Biochemist: The target is a DUF2490 domain-containing protein from Spirosomataceae.

Target sequence: MKRFLFFFLLVAFSSQAQKNYYHNLSWGRLVLTDTINKKVRWELYLQHRRQNIERSDLNIFATNQFTSYWGWLHFTVSPTTKFSFSPLGYFKSWILVAKPTDIEKPEITEWRVSARIDNEVKGRYFNLINRYGLEYRQRDLLNNGVFQPNWRVRYMLRLEKAIKPAWLPKPVTLVANDEIFIQFGKAVQGNPNIFDQNRVYLGFNYPLTKNIKTSLGYIWGIQERNSGNEIDYSNIIWGVLTLDNLFSQFKKQRN

Starting minibinder sequence: SMEELYDAIMSIFSGMAKDARDRGNKPEAMFFEIFMIAVKAAYEAVANGDDDDGSDSSSEDMN

A model of the two together, with the target as the first chain:
């Protein structure tokens, strides 16, 4: 008797507390990078994301979700630690489509200043990387030229393991990571929670040539909307093409 | 060749900046123009023979 009353109460509470939406996306990034000197590198990112329109729709290229242009400077602090700074980031995002009318909603634009620390721990069986990120974002939530500030903190734990399959001429790096985002500021003022999102990634990196590198994988994304009771779950195919040592590959360096 | 790669990248970024300006998106155009400045600086550093030993890179995957 008492256990049935608990069951009814839990079901009723759950049905009122949260709405869940489900999405299928494709994410693609082009990276241009080169050295400045022994300890400093630059990177430019061009990224685009596309999404399905209806939950049953498997067309992960159906409509826009995100476009970004992001520049970084990376500073080697020690053999295991890098500091990175981005004075320049511009982002356009569209709502994750949960219903047909969402297609009509305007994009949100953002510019961003970012800092990052990476710490690498080489283990016997795998490489472990800790990434600590801080972002200052100015977001035009209403698409009306009025930007509101937002602070975001991110932490990523990343595991890497190089393997050499007999059927491949070069080693492939298996990658798993988990990244958590928390946020605060005027842009999320009405949100009762600081949680922004979590991303769980599994994939691999492969060097097509010494200067052309690829990454391919899957991200499971969990993101809370500003309402505080709406959760977006995303299945994401992630692809990266990196043009490494863009010009320095042509120096008189002998490899 | 390095010069062909440079010319191609600069042509692509210039076209993207023009497209952004034609759509009235000045911030987007500005970011591509700044990217072109960075690429030009990187190209000139290599072309002028200013060698600092850091040619072997290991860029990390970034989200």
């Amino acid at each position: 008797m008492k256990r049935f009353l608990f069951f009814f109460l839990l079901v009723a509470f759950s049905s009122q507390a949260q709405k869940n939406y489900y999405h299928n996306l494709s994410w693609g990034r082009l990276v241009l990078t080169d050295t400045i000197n022994k300890k400093v590198r630059w990177e430019l990112y061009l990224q685009h994301r596309r999404q399905n329109i209806e939950r049953s729709d498997l067309n992960i290229f159906a409509t826009n979700q995100f476009t970004s242009y992001w520049g970084w400077l990376h500073f080697t602090v020690s053999p295991t630690t890098k500091f990175s700074f981005s004075p320049l980031g511009y982002f356009k995002s569209w709502i994750l489509v949960a219903k047909p009318t969402d297609i009509e909603k305007p994009e949100i634009t953002e510019w961003r200043v970012s800092a990052r620390i990476d710490n690498e721990v080489k283990g016997r069986y795998f490489n472990l990387i800790n990434r600590y990120g801080l972002e200052y974002r100015q977001r035009d939530l209403l698409n009306n030229g009025v930007f509101q500030p937002n602070w975001r903190v991110r932490y990523m734990l990343r595991l890497e393991k190089a393997i050499k399959p007999a059927w491949l001429p070069k080693p492939v790096t298996l990658v798993a990571n988990d990244e958590i985002f928390i946020q605060f500021g005027k842009a999320v003022q009405g949100n009762p929670n600081i949680f922004d999102q979590n991303r769980v990634y599994l994939g691999f990196n492969y060097p097509l040539t010494k200067n052309i590198k690829t990454s391919l994988g899957y991200i499971w994304g969990i993101q809370e909307r500003n309402s505080g009771n709406e959760i977006d779950y995303s299945n994401i195919i992630w692809g990266v093409l990196t043009l490494d040592n863009l010009f320095s590959q042509f120096k008189k360096q002998r490899n | 060749s390095m010069e062909e790669l440079y010319d191609a990248i600069m042509s692509i970024f210039s076209g993207m900046a023009k497209d952004a300006r034609d759509r009235g998106n000045k911030p987007e155009a500005m970011f591509f123009e700044i990217f072109m400045i960075a690429v030009k600086a990187a190209y000139e550093a290599v072309a002028n023979g200013d060698d600092d030993d850091g040619s072997d890179s290991s860029s990390e995957d970034m989200n």

Structural biologist: All structures and outcomes here come from comparing computed predictions, not from measurement.

Biochemist: Binder Val39, in helix 2, rests against target Phe247. In the binder's tail, Met62 touches target Tyr45 and Arg116 and makes a backbone hydrogen bond to Arg29. Is Val39Asn + Met62Glu predicted to bind more strongly than the start?

Structural biologist: No, more weakly, so the start remains the current lead. The variant cannot be placed reliably, leaving its contacts unknown. Both substitutions swap a hydrophobic side chain for a polar one, which probably costs packing, but their effects cannot be separated.

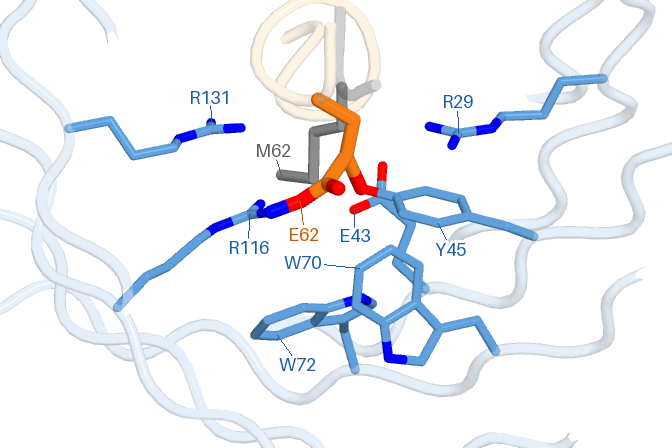
Met62Glu, with the old side chain gray, the new one orange, and target residues including Arg29, Tyr45 and Arg116 blue. Here and below, any dashes link polar atoms that lie close in one sampled model; only those that persist from model to model count as bonds in the text.

Biochemist: Binder Leu5, in helix 1, lies against target Leu246 and Phe250. If we make Leu5Phe, do we lose predicted affinity?

Structural biologist: Yes, it falls sharply, and no dependable binding arrangement emerges. The larger, rigid ring may not fit where leucine does.

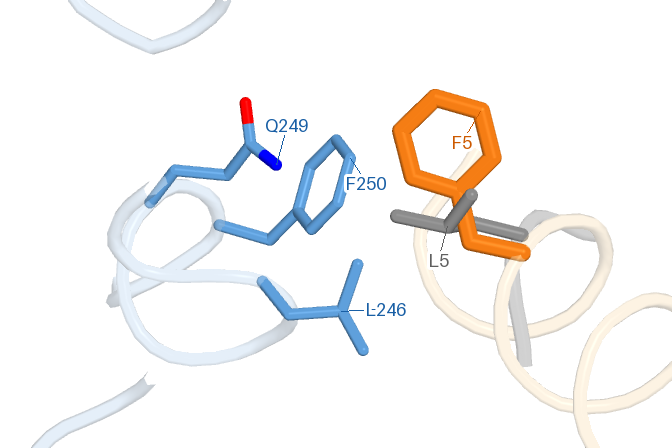
Leu5Phe beside target Leu246, Gln249 and Phe250.

Biochemist: The binder's last residue, Asn63, only grazes target Arg29, Trp70, Arg154 and Arg199. Is Asn63Asp expected to bind worse than the current lead?

Structural biologist: No, about equally, and it is not kept. Aspartate forms salt bridges with target Arg49, Arg112 and Arg199 and a backbone hydrogen bond to Arg154. Such pairings may be worth little on a flexible terminus.

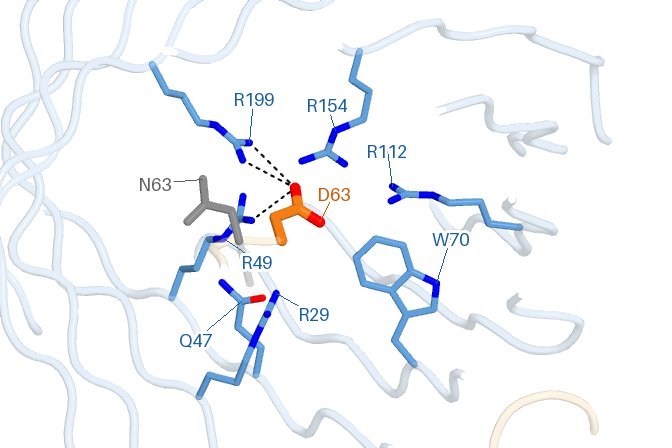
Asn63Asp among target Arg49, Arg112, Arg154 and Arg199.

Biochemist: In binder helix 2, Ala38 has no consistent partner, while Ala42 touches target Trp42 and Phe247. Is the modelled effect of Ala38Phe + Ala42Ser enhancing, neutral or detrimental?

Structural biologist: Enhancing, so this becomes the current lead. The phenylalanine settles against target Trp42 and Leu73, while the serine touches target Asp34 and hydrogen-bonds to Trp42. Filling unused hydrophobic space and adding a polar bond could both help, though neither is tested alone.

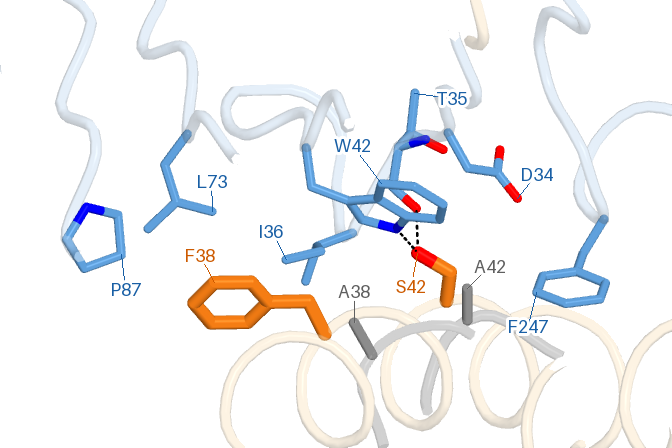
Ala38Phe + Ala42Ser near target Asp34, Trp42, Leu73 and Phe247.

Biochemist: Asp53, in the binder's tail, just brushes target Lys251. Is predicted binding lower or higher after Asp53Glu?

Structural biologist: Neither; it is essentially the same, and the current lead stands. Glutamate reaches target Lys251 for a salt bridge, but binder Ser57 loses its hydrogen bond to target Lys213, perhaps offsetting that.

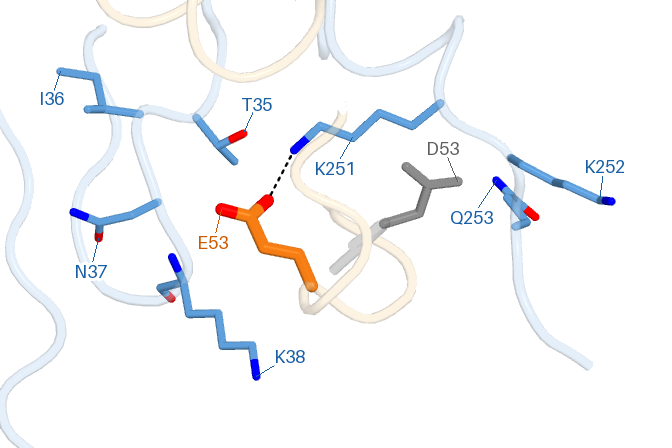
Asp53Glu near target Lys38 and Lys251.

Biochemist: Phe31, in binder helix 2, nestles among target Leu44, Tyr69, Trp70 and Leu88. The tail's Glu60 hydrogen-bonds to target Ser215 and touches Val240. Is Phe31Arg + Glu60Asp a stronger binder in the predictions?

Structural biologist: No, far weaker. Arginine lies against target Pro87 and Trp111 instead, and aspartate only skims target Arg131 and Arg158. A charge probably suits the ring's hydrophobic site poorly, although the lost tail contacts may also matter.

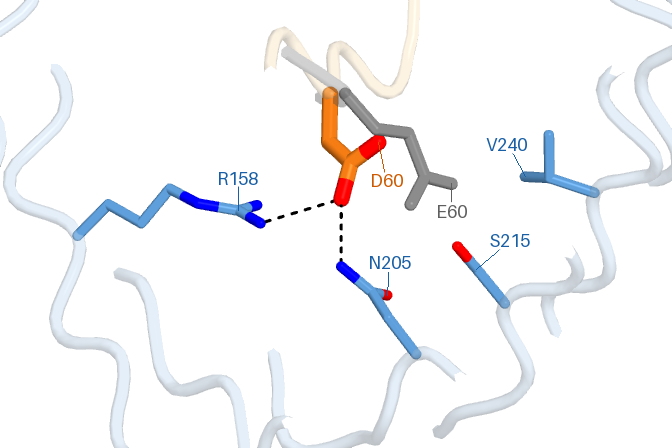
Glu60Asp with target Arg158, Ser215 and Val240.

Biochemist: In the binder's tail, Asp52 makes a backbone hydrogen bond to target Lys251, and Ser55 hardly reaches target Thr35, Arg41 and Asn245. Does Asp52Ile + Ser55Lys cost us computed affinity?

Structural biologist: No, we gain it, and both substitutions join the current lead. Isoleucine fits against target Thr35, Asn37, Ser248 and Lys251, while lysine finds no lasting partner. The added packing is a plausible cause, but the pair also makes the tail less negative, so the credit stays shared.

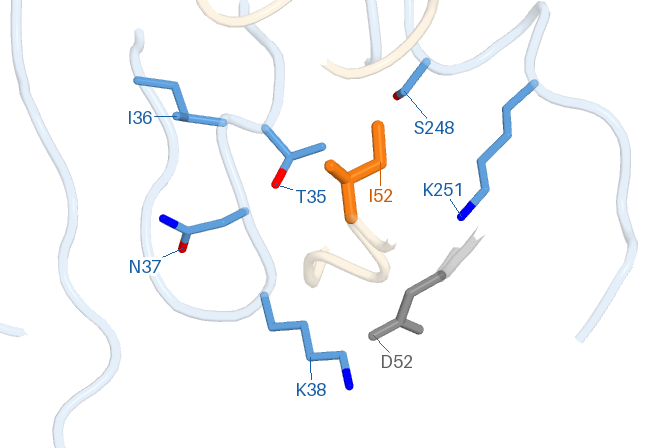
Asp52Ile near target Thr35, Asn37, Ser248 and Lys251, with the old binder laid onto the new pose.

Biochemist: Binder Ile52 now has that packing, and binder Phe38 touches target Trp42 and Leu73, with a backbone hydrogen bond to Trp42. Is Phe38Met + Ile52Thr predicted to bind worse?

Structural biologist: Yes, worse. Methionine still touches both target residues but lacks the hydrogen bond, and threonine trades isoleucine's packing for a backbone hydrogen bond to target Thr35. Less hydrophobic surface at either position could explain the decline.

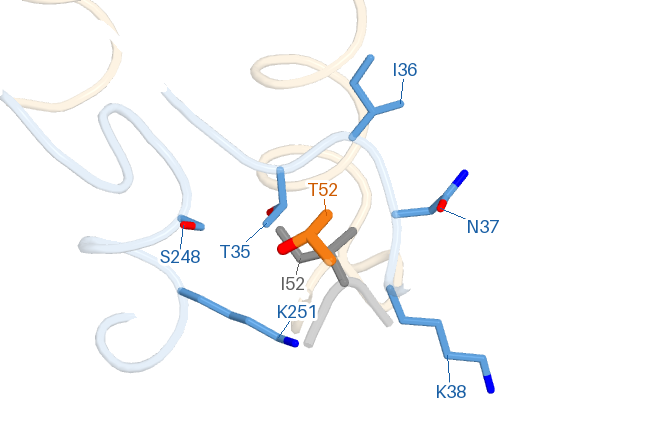
Ile52Thr beside target Thr35, Asn37, Ser248 and Lys251.

Biochemist: Glu28, early in binder helix 2, leans on target Tyr69 and Tyr90. How would you classify the predicted effect of Glu28Lys?

Structural biologist: Enhancing, and it is carried forward. Lysine leans on the same tyrosines, so its contacts do not explain the gain. A positive charge may suit those aromatic rings better, and binder Asp56 also gains a salt bridge with target Arg41.

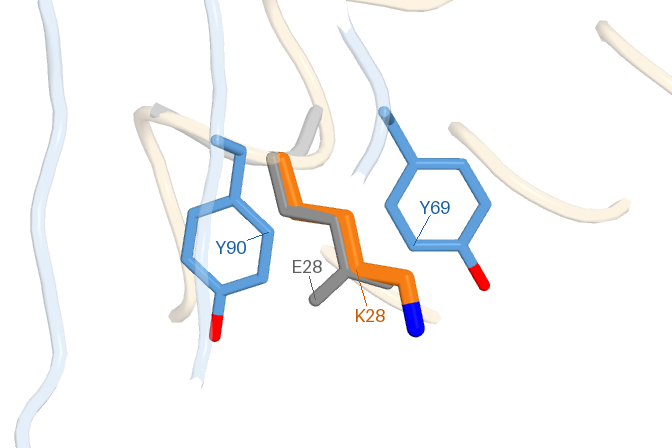
Glu28Lys with target Tyr69 and Tyr90.

Biochemist: Asn25, between the binder's helices, touches and hydrogen-bonds to target Tyr90. Binder Phe31 still sits among target Leu44, Tyr69, Trp70 and Leu88. Is modelled binding lower or higher after Asn25Leu + Phe31His?

Structural biologist: Much lower. Leucine scarcely meets target Tyr90. Histidine keeps target Tyr69 and Trp70 and hydrogen-bonds to the backbone of Leu88, but loses Leu44. Binder Phe38 also loses its hold on target Trp42. The missing asparagine bond, a polar ring in hydrophobic surroundings, or both may be responsible.

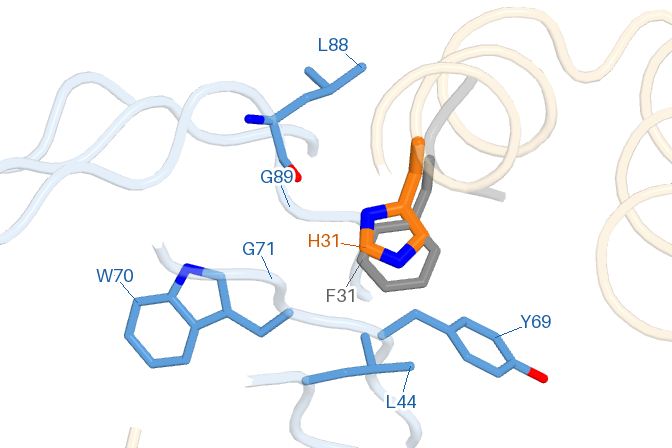
Phe31His among target Leu44, Tyr69, Trp70 and Leu88.

Biochemist: Tyr6, in binder helix 1, contacts target Phe247. Is Tyr6Arg expected to bind more strongly than the current lead?

Structural biologist: No, it is equivalent, so tyrosine stays. Arginine also lies against target Phe247, suggesting that its long side chain can stand in for the ring.

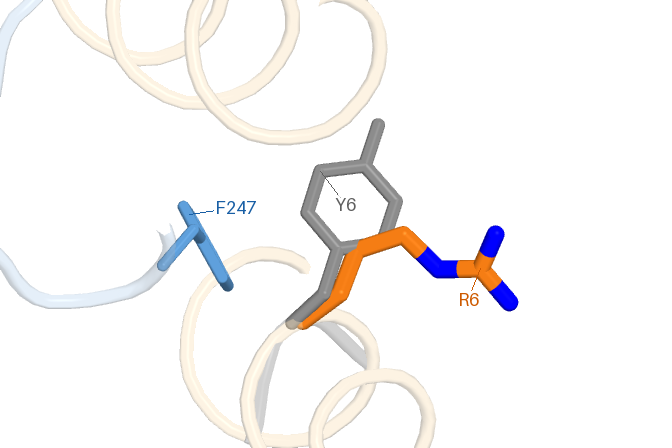
Tyr6Arg beside target Phe247.

Biochemist: Back to binder Phe31, against target Leu44, Tyr69, Trp70 and Leu88. If we make Phe31Thr, does predicted affinity fall?

Structural biologist: No, it rises, giving a new current lead. Threonine touches target Tyr69 and Tyr90, and the binder shifts: its Met30, Ile34 and Phe35 gain contacts with target Leu88, Pro87 and Tyr69, respectively. A small side chain may let helix 2 settle in a way that the bulkier phenylalanine, arginine and histidine do not.

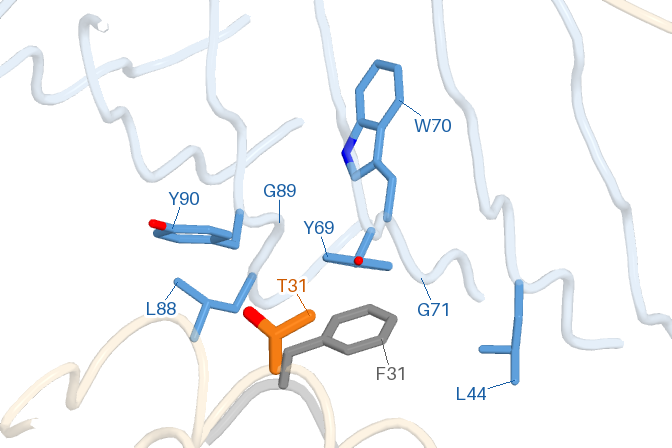
Phe31Thr with target Leu44, Tyr69, Leu88 and Tyr90.

Biochemist: In binder helix 2, Ala41 touches target Ile36. Binder Ser42 sits against target Asp34 and Trp42, hydrogen-bonding to Trp42 and the backbone of Thr35. Is Ala41Leu + Ser42Val computed to bind worse?

Structural biologist: Yes, far worse, with no trustworthy placement from which to read contacts. Leucine may crowd target Ile36, and valine lacks serine's hydroxyl and is less suited to a helix. Either could be the cause.

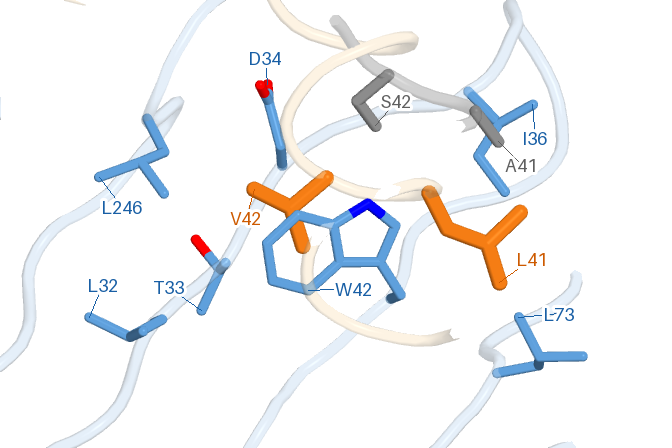
Ala41Leu + Ser42Val near target Asp34, Ile36 and Trp42, with the variant laid onto the earlier design's pose.

Biochemist: Asp61, in the binder's tail, has no stable target contact in the current lead. Is Asp61Asn enhancing, neutral or detrimental for predicted affinity?

Structural biologist: Neutral, and it is set aside. The binder shifts, and asparagine touches target Trp70, hydrogen-bonds to Arg154 and makes a backbone hydrogen bond to Arg29. Again, extra contacts near the tail's tip seem to add little.

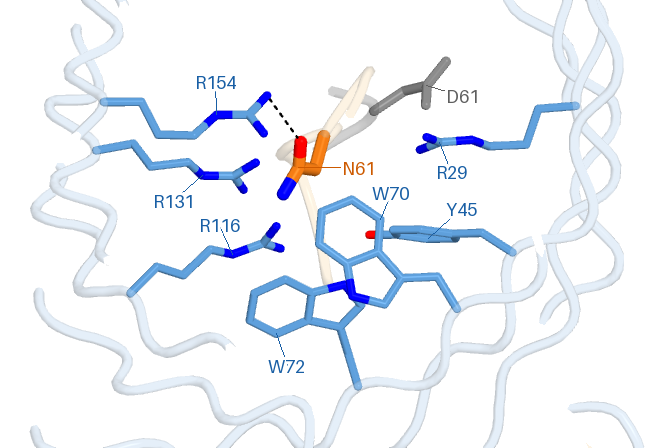
Asp61Asn near target Arg29, Trp70 and Arg154, with the old binder laid onto the new pose.

Biochemist: Binder Val39 now rests on target Trp42 and Phe247. Is computed binding lower or higher after Val39Leu?

Structural biologist: Neither, so valine remains. Leucine meets the same two rings, suggesting room for a slightly larger hydrophobic side chain.

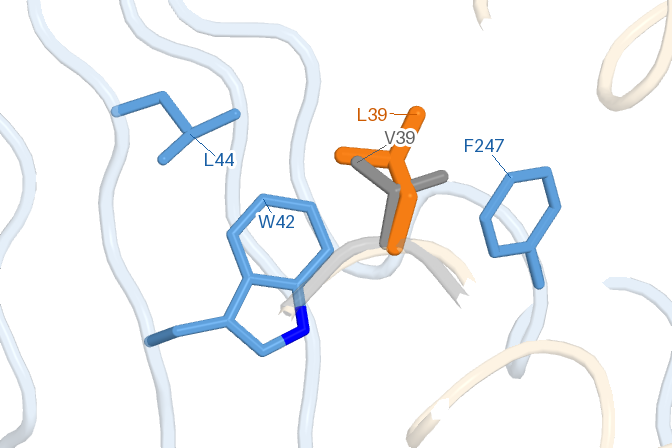
Val39Leu with target Trp42, Leu44 and Phe247.

Biochemist: Binder Ser42 still touches target Asp34 and hydrogen-bonds to Thr35 and Trp42. Is Ser42Lys predicted to be a stronger binder?

Structural biologist: No, an equivalent one, and serine is retained. Lysine lies along target Asp34, Thr35, Trp42 and Phe247 and hydrogen-bonds to both the side chain and backbone of Thr35. That may compensate for the lost bond to target Trp42.

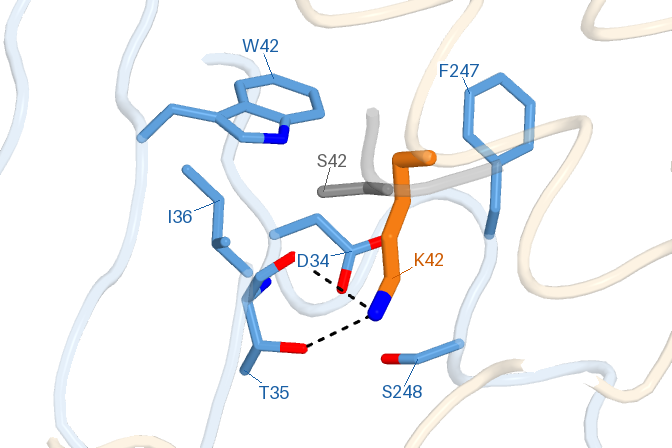
Ser42Lys among target Asp34, Thr35, Trp42 and Phe247.

Biochemist: Which design ranks best overall?

Structural biologist: The one carrying Glu28Lys + Phe31Thr + Ala38Phe + Ala42Ser + Asp52Ile + Ser55Lys. It is predicted to bind far better than the start, with a confidently modelled interface.

Final sequence: SMEELYDAIMSIFSGMAKDARDRGNKPKAMTFEIFMIFVKASYEAVANGDDIDGKDSSSEDMN

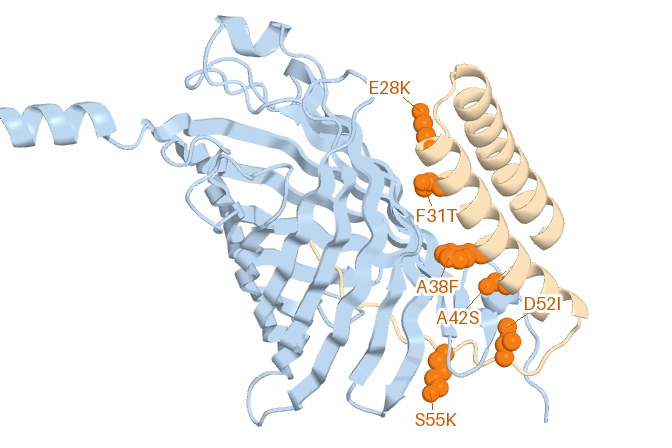
The whole final complex, with the target pale blue, the binder pale orange and side chains that differ from the start as orange spheres.

Biochemist: So what does this target want from a binder?

Structural biologist: The predictions favor a largely hydrophobic face across both helices. Binder Met2, Leu5, Tyr6, Ile9, Val39, Tyr43 and Val46 cover the target's Leu246 and Phe247 region, while binder Phe32, Ile34, Phe35 and Phe38 cover the sheet around target Trp42, Leu44, Tyr69 and Leu88.

On the binder, they favor leucine at 5, lysine over glutamate at 28, a small threonine at 31, and valine or leucine at 39. Paired substitutions also support an aromatic ring at 38, hydrophobic isoleucine at 52, hydrogen-bonding asparagine at 25 and small alanine at 41. Position 42 accepts serine or lysine, both able to hydrogen-bond, and position 6 accepts tyrosine or arginine.

They disfavor phenylalanine at 5. Less certainly, because these come in pairs, they argue against arginine or histidine at 31, asparagine at 39 with glutamate at 62, and leucine at 41 with valine at 42. Extra polar contacts at tail positions 53, 61 and 63 bring no predicted gain, so the fit of the helices and the packing at 52 appear to matter more.